# Nanobody edits against a DUF4340 domain-containing protein

The target was a DUF4340 domain-containing protein from Anaerolineae.

Target sequence: MNELIEVTYTSDAGSILPELQWHEEIIVNEDAVTFLRNGKTPDTKVNAGTWNVQTDEKTLQALFSALKNVDCANIKRIEPTDPPDGGGTETYILRFADETTCSLYFDPGTSYENGDFVVKPVQNFMQALAFPPEALNRYID

Starting nanobody, numbered sequentially along the chain: DVQLQASGGGSVQAGGSLRLSCVASQNILFMNSLGWYRQVPGSQRERVALIKDVDIEYAGSVEGRFTISRDNAKNSIYLQMNNLKPEDSAVYYCRASGRDDYWGQGTQVTVSS

A model of the two together, with the target as the first chain:
Amino acid sequence: MNELIEVTYTSDAGSILPELQWHEEIIVNEDAVTFLRNGKTPDTKVNAGTWNVQTDEKTLQALFSALKNVDCANIKRIEPTDPPDGGGTETYILRFADETTCSLYFDPGTSYENGDFVVKPVQNFMQALAFPPEALNRYID
Amino acid sequence: DVQLQASGGGSVQAGGSLRLSCVASQNILFMNSLGWYRQVPGSQRERVALIKDVDIEYAGSVEGRFTISRDNAKNSIYLQMNNLKPEDSAVYYCRASGRDDYWGQGTQVTVSS
Repeated sequence: MNELIEVTYTSDAGSILPELQWHEEIIVNEDAVTFLRNGKTPDTKVNAGTWNVQTDEKTLQALFSALKNVDCANIKRIEPTDPPDGGGTETYILRFADETTCSLYFDPGTSYENGDFVVKPVQNFMQALAFPPEALNRYID
Repeated sequence: DVQLQASGGGSVQAGGSLRLSCVASQNILFMNSLGWYRQVPGSQRERVALIKDVDIEYAGSVEGRFTISRDNAKNSIYLQMNNLKPEDSAVYYCRASGRDDYWGQGTQVTVSS
């Protein structure tokens, strides 16, 4: 049985000063939602941390239900012909019980044919999250 | 799906101030681009102020007078407008953009001479 067991979203800041560059992850399994943010330099201004995000069962079930039957073979990367210079990147990763993954990587200008079958459920899920107050600002004063 | 509700418009004498608010129905933490735009009938919609990551940009005509801000705890975007001029009269629209693009329905600002 090839069951979906984990959903991961990542995002990296684009062309900004190194001490302001951030990396964020949301890691979701059937039991928990973890949000982390890291800076990329020792002198970072980024409000780094790892937080457990409280999420109701209905919201978790909706995400996994939307994604469990995604046909990853029909999701096709479309390379831009004239990609923008710089900009951030995003990754969407579905991990299954047999260790296989379905991964969408968005550098600037990239799209995926049928990618919305993954992107939309994950974005809807993230928009519904209630983050702890300590996580709400990307930067320390 | 995120909905944006703009408010705070009204009528004011030249030299006055107004504060526009825009409340999102869901969190805006992952919205990479937050902005205010304005439109006078018969003209193209003009960008007034933009937050893009850490960078803040203003239209030249409002720089030094307007201040954009965000409050992620309240899912809100603000525009503080000081020293208002009659040419600032317009419908003001907020925008929040991540992978999708969301617009408020607008709030009217009218500045009298």

All structures and binding effects described here were computed, and none was confirmed by experiment.

## F30→W + G98→R

According to the prediction, the F30→W + G98→R mutant bound far worse than the parent sequence, here the starting nanobody. F30 in CDR1 had rested on a hydrophobic patch of target I26, F35, M126 and F131, while G98 in CDR3 had no stable contact. The mutant could not be placed reliably, so the loss could not be traced to either enlarged side chain.

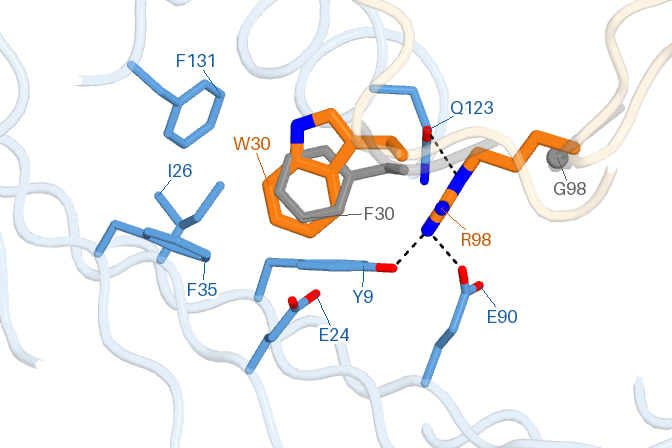
F30→W + G98→R near target I26, F35, E90 and F131, with old side chains in gray, new ones in orange and target residues in blue. Only one of the repeated predictions is pictured each time, with dashes for its possible hydrogen bonds; the description keeps to bonds found in a majority of the models.

## F30→W + R99→W

The F30→W + R99→W mutant was predicted to gain affinity. W30 kept target I26, M126 and F131 but lost F35. In CDR3, R99 had formed a salt bridge with target E90 and touched F106, V119 and Q123. W99 instead lay against target Y9, Q123 and M126 and hydrogen-bonded to E90.

An indole offers a broad nonpolar face and a hydrogen-bond donor, which may have suited this mixed surface, although the two edits shared the credit. Since W30 was tolerated here, G98→R became the likelier cause of the earlier loss. This mutant became the parent sequence.

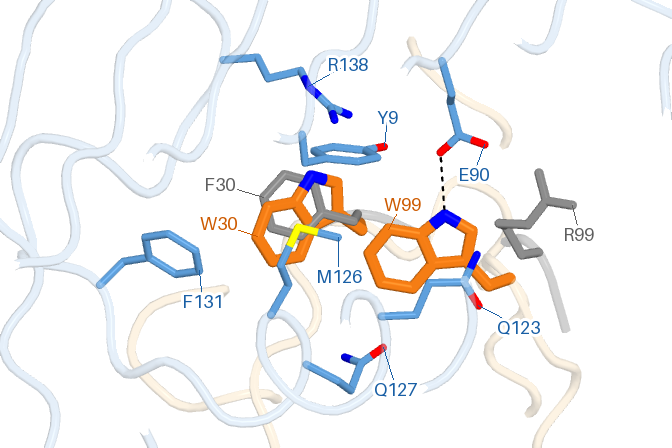
F30→W + R99→W with target Y9, E90, Q123, M126 and F131.

## N27→Y + L29→V

Predicted affinity after N27→Y + L29→V stood far below that of the parent sequence, and no dependable binding pose emerged. In CDR1, N27 had hydrogen-bonded to the backbone of target M126, Q127 and L129, and L29 had leaned on target F35 and F131. Tyrosine may have been too bulky so near the target backbone, or valine too short to reach the rings.

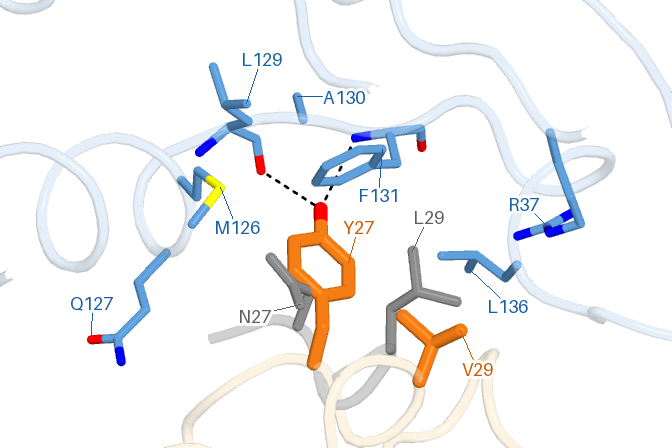
N27→Y + L29→V with target M126, Q127, L129 and F131.

## N27→Y + W30→Y

The computed effect of N27→Y + W30→Y on binding was a large reduction from the parent sequence, again without a trustworthy pose. Both Y27 mutants had now fared badly, which cast suspicion on a ring at that position. Y30 might also have contributed by bringing a hydroxyl to target I26, M126 and F131, where W30 had sat.

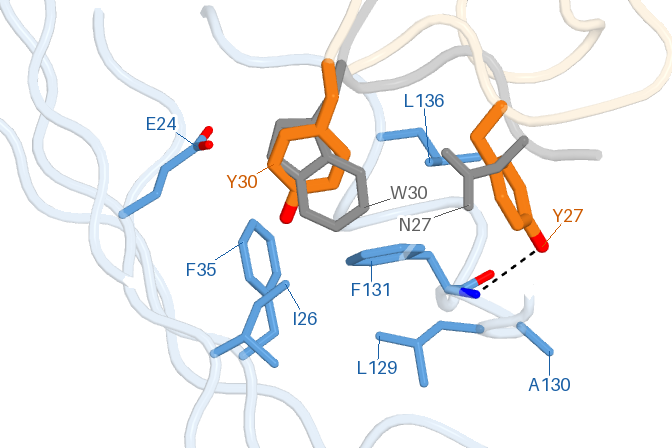
N27→Y + W30→Y with target I26, F35, L129 and F131.

## Q26→T

In the prediction, the Q26→T mutant bound about as well as the parent sequence. T26 in CDR1 touched target Q127 just as Q26 had, although neighboring N27 lost a backbone hydrogen bond to that residue. The contact apparently did not require glutamine's length. The edit was not kept.

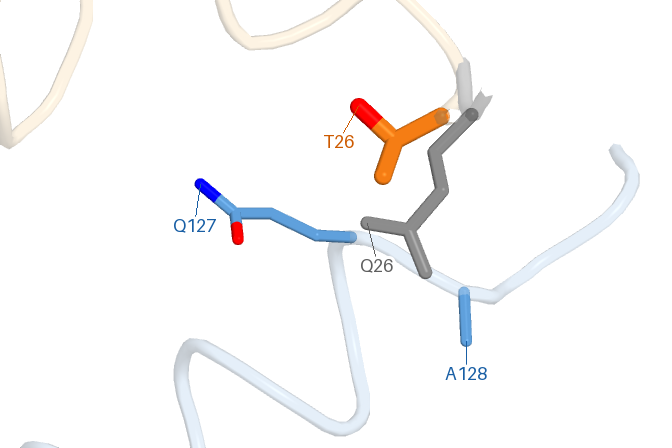
Q26→T with target Q127 and A128.

## L29→D + W30→E

The L29→D + W30→E mutant was predicted to lose a great deal of affinity, and its position on the target was uncertain. Two carboxylates replaced the side chains that had covered target I26, F35, M126 and F131. Stripping water from charged groups is costly when a nonpolar surface offers them no partner, which probably explained the loss.

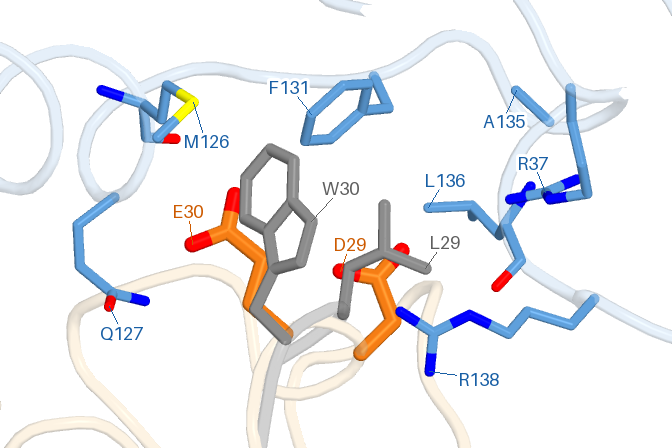
L29→D + W30→E laid onto the parent sequence's pose, with target R37, M126, F131 and L136.

## V54→L + W99→L

Modelled affinity after V54→L + W99→L fell far below that of the parent sequence, with no reliable pose. V54 in CDR2 had touched target Y139, and W99 had engaged target Y9, E90, Q123 and M126. Both replacements were hydrophobic, so shape may have mattered: L99 lacked a flat ring, while L54 needed more room than valine. Their effects could not be separated.

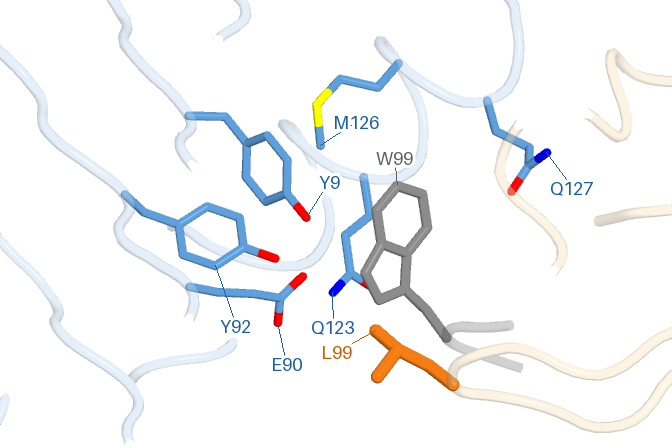
W99→L laid onto the parent sequence's pose, with target Y9, E90, Q123 and M126.

## W30→F + W99→G

Judged against the parent sequence, the predicted effect of W30→F + W99→G was a reduction in binding. G99 only grazed target Q123, giving up Y9, M126 and the hydrogen bond to E90. The binder shifted, with F30 reaching target Y9, E24 and F35 as well as I26, M126 and F131, and the L29 backbone bonding to target R138. These additions evidently did not make up for the loss of both tryptophans.

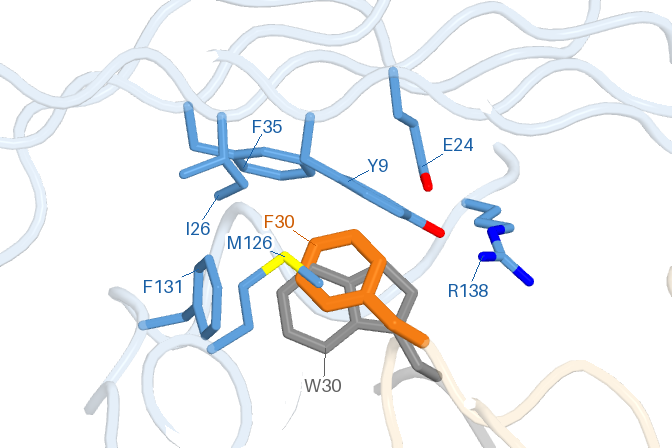
W30→F with target Y9, E24, I26, F35, M126 and F131.

## W99→F + D100→Y

According to the prediction, the W99→F + D100→Y mutant bound worse than the parent sequence. F99 lay against target F106, V119 and Q123, away from Y9 and M126. In CDR3, Y100 traded the salt bridge between D100 and target K120 for packing on D116, V119, K120 and Q123, plus hydrogen bonds to D116 and the K120 backbone.

Binder D1 picked up a salt bridge to target K120, but L29 lost target F35 and framework N72 stopped packing on target L136. The new CDR3 contacts may thus have come at the expense of the fit elsewhere.

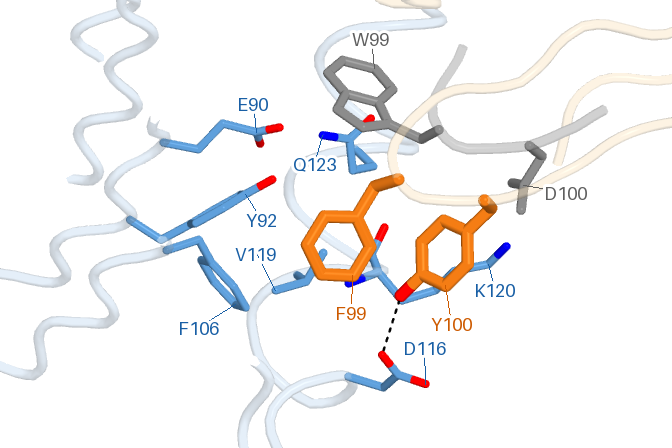
W99→F + D100→Y with target F106, D116, V119, K120 and Q123.

## Q26→D

The Q26→D mutant lost much of its predicted affinity. D26 still touched target Q127, as Q26 had, so the contacts did not explain the drop. Because neutral threonine had been tolerated, the negative charge was a possible cause.

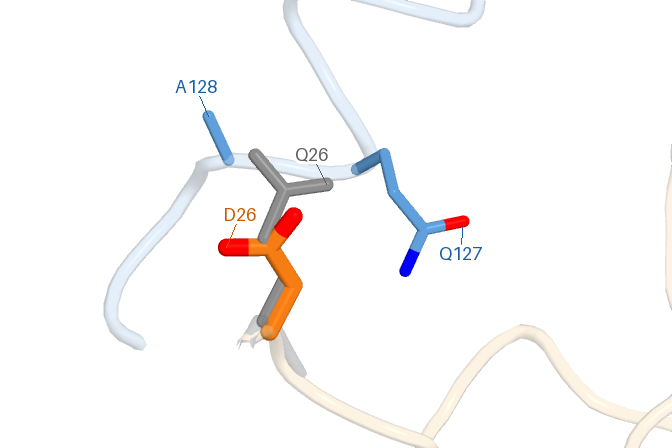
Q26→D with target Q127 and A128.

## L29→P

Computed affinity after L29→P stood far below that of the parent sequence, and the mutant had no well-defined pose. Proline probably could not reach target F35 and F131 as leucine had. It also restricts the backbone and may have distorted CDR1.

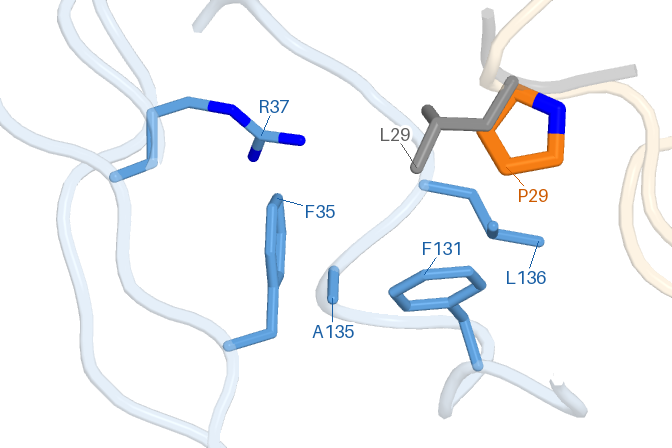
L29→P with target F35, F131 and L136.

## L29→I

The predicted effect of L29→I on binding was an improvement over the parent sequence. I29 kept leucine's contacts with target F35 and F131 and added L136, while W30 gained a contact with target Q127. The two isomers are equally large and similarly hydrophobic, so branching nearer the backbone probably gave a closer fit. The edit was carried into the parent sequence.

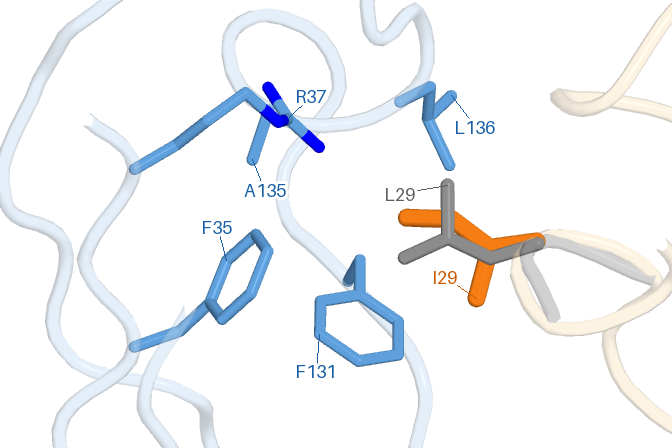
L29→I with target F35, F131 and L136.

## N27→T + W99→F

The prediction had the N27→T + W99→F mutant binding better than the parent sequence. T27 gave up asparagine's side-chain hydrogen bonds to the target backbone and its contact with target F131, but packed on Q127 and kept a backbone hydrogen bond to it. F99 lost the bond to target E90 yet stayed on Y9, Q123 and M126, unlike F99 next to Y100.

Those lost hydrogen bonds were therefore dispensable, perhaps because they had barely repaid the cost of displacing water. Neither edit could be credited separately, and both entered the parent sequence.

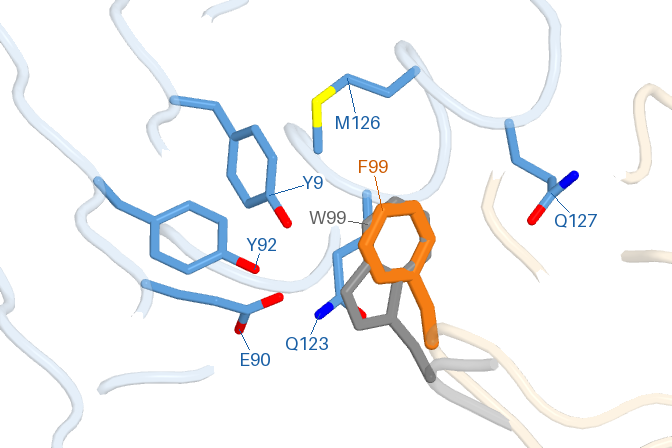
W99→F with target Y9, E90, Q123 and M126.

## M31→L

The M31→L mutant was predicted to lose affinity. M31 in CDR1 had only brushed target Q127, and L31 made no lasting contact. So small a change at the interface hardly accounted for the result, though methionine may have helped support the loop.

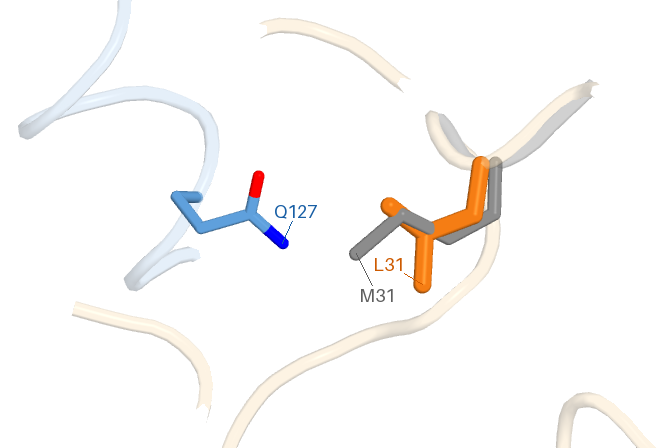
M31→L with target Q127.

## W30→F + D100→N

Expected affinity after W30→F + D100→N stood below that of the parent sequence. F30 retained target I26, M126 and F131, but lost the Q127 contact and the hydrogen bond that W30 by then made to the M126 backbone. Uncharged N100 scarcely reached target K120, where D100 had formed a salt bridge, and binder N72 stopped packing on target L136. Each edit removed a polar interaction, and either could have been responsible.

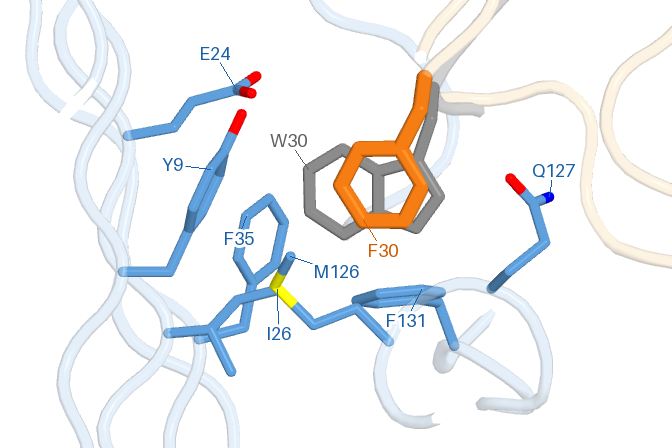
W30→F with target I26, M126, Q127 and F131.

## I29→T

The modelled effect of I29→T was a large reduction in binding relative to the parent sequence, leaving no credible pose. Threonine branches as isoleucine does, but is shorter and carries a hydroxyl. Branching alone thus seemed insufficient against target F35, F131 and L136 without enough nonpolar bulk.

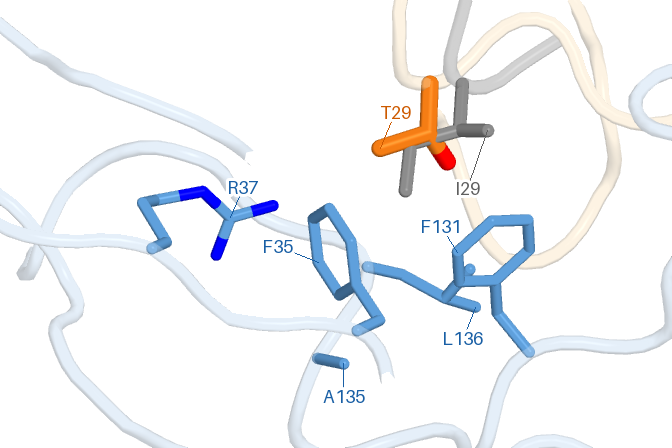
I29→T with target F35, F131 and L136.

## Q26→N + T27→R

According to the prediction, the Q26→N + T27→R mutant bound far worse than the parent sequence and could not be placed with confidence. Both original residues had rested on target Q127. A long, charged arginine may not have fitted where compact threonine had, although N26 could not be ruled out.

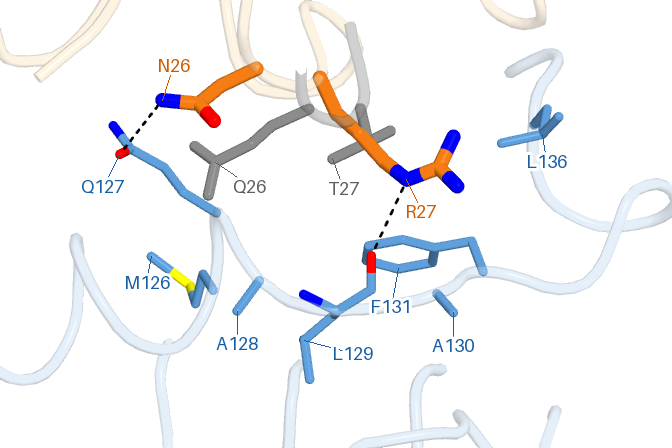
Q26→N + T27→R with target M126, Q127, L129 and F131.

## T27→W

The T27→W mutant suffered a large predicted loss of affinity and had no reliable pose. T27 had sat against target Q127, held by a backbone hydrogen bond. As a single edit, this supported what the tyrosine and arginine mutants had suggested: position 27 probably had little room for a large side chain.

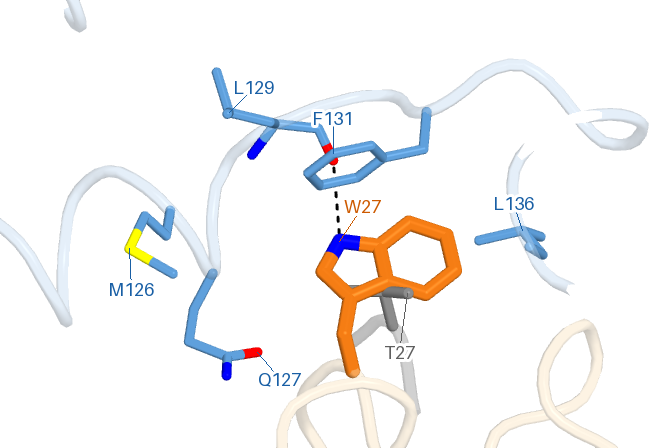
T27→W with target M126, Q127, L129 and F131.

## The resulting design

The best design carried N27→T + L29→I + F30→W + R99→F. It had a confidently modelled interface and was predicted to bind far better than the starting nanobody.

Final sequence: DVQLQASGGGSVQAGGSLRLSCVASQTIIWMNSLGWYRQVPGSQRERVALIKDVDIEYAGSVEGRFTISRDNAKNSIYLQMNNLKPEDSAVYYCRASGFDDYWGQGTQVTVSS

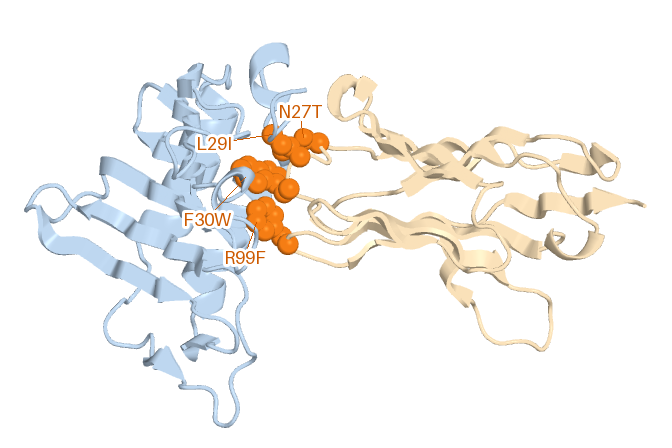
The whole final complex, with the target in pale blue, the binder in pale orange and the side chains that differ from the start as orange spheres.

## What the predictions favored for this target

The predictions favored a hydrophobic center supplied by CDR1, with isoleucine at binder position 29 against target F35, F131 and L136, and tryptophan at 30 against target I26, M126, Q127 and F131. Beside target Q127, they favored a compact polar residue at 27 and a neutral one, glutamine or threonine, at 26. Methionine was preferred to leucine at 31.

In CDR3, the best designs placed an aromatic ring at 99 on target Y9, Q123 and M126, with no need for a bond to E90, and kept D100 paired with target K120. That support came from combined edits. The final interface also included binder V2 on target Q127, N32 bonded to R138, V54 on L20 and Y139, and N72 bonded to the L136 backbone.

The clearest things to avoid were aspartate at 26, tryptophan at 27, and proline or threonine at 29. Paired edits also argued, less directly, against other bulky residues at 27, acidic residues at 29 and 30, arginine at 98, and leucine or glycine at 99.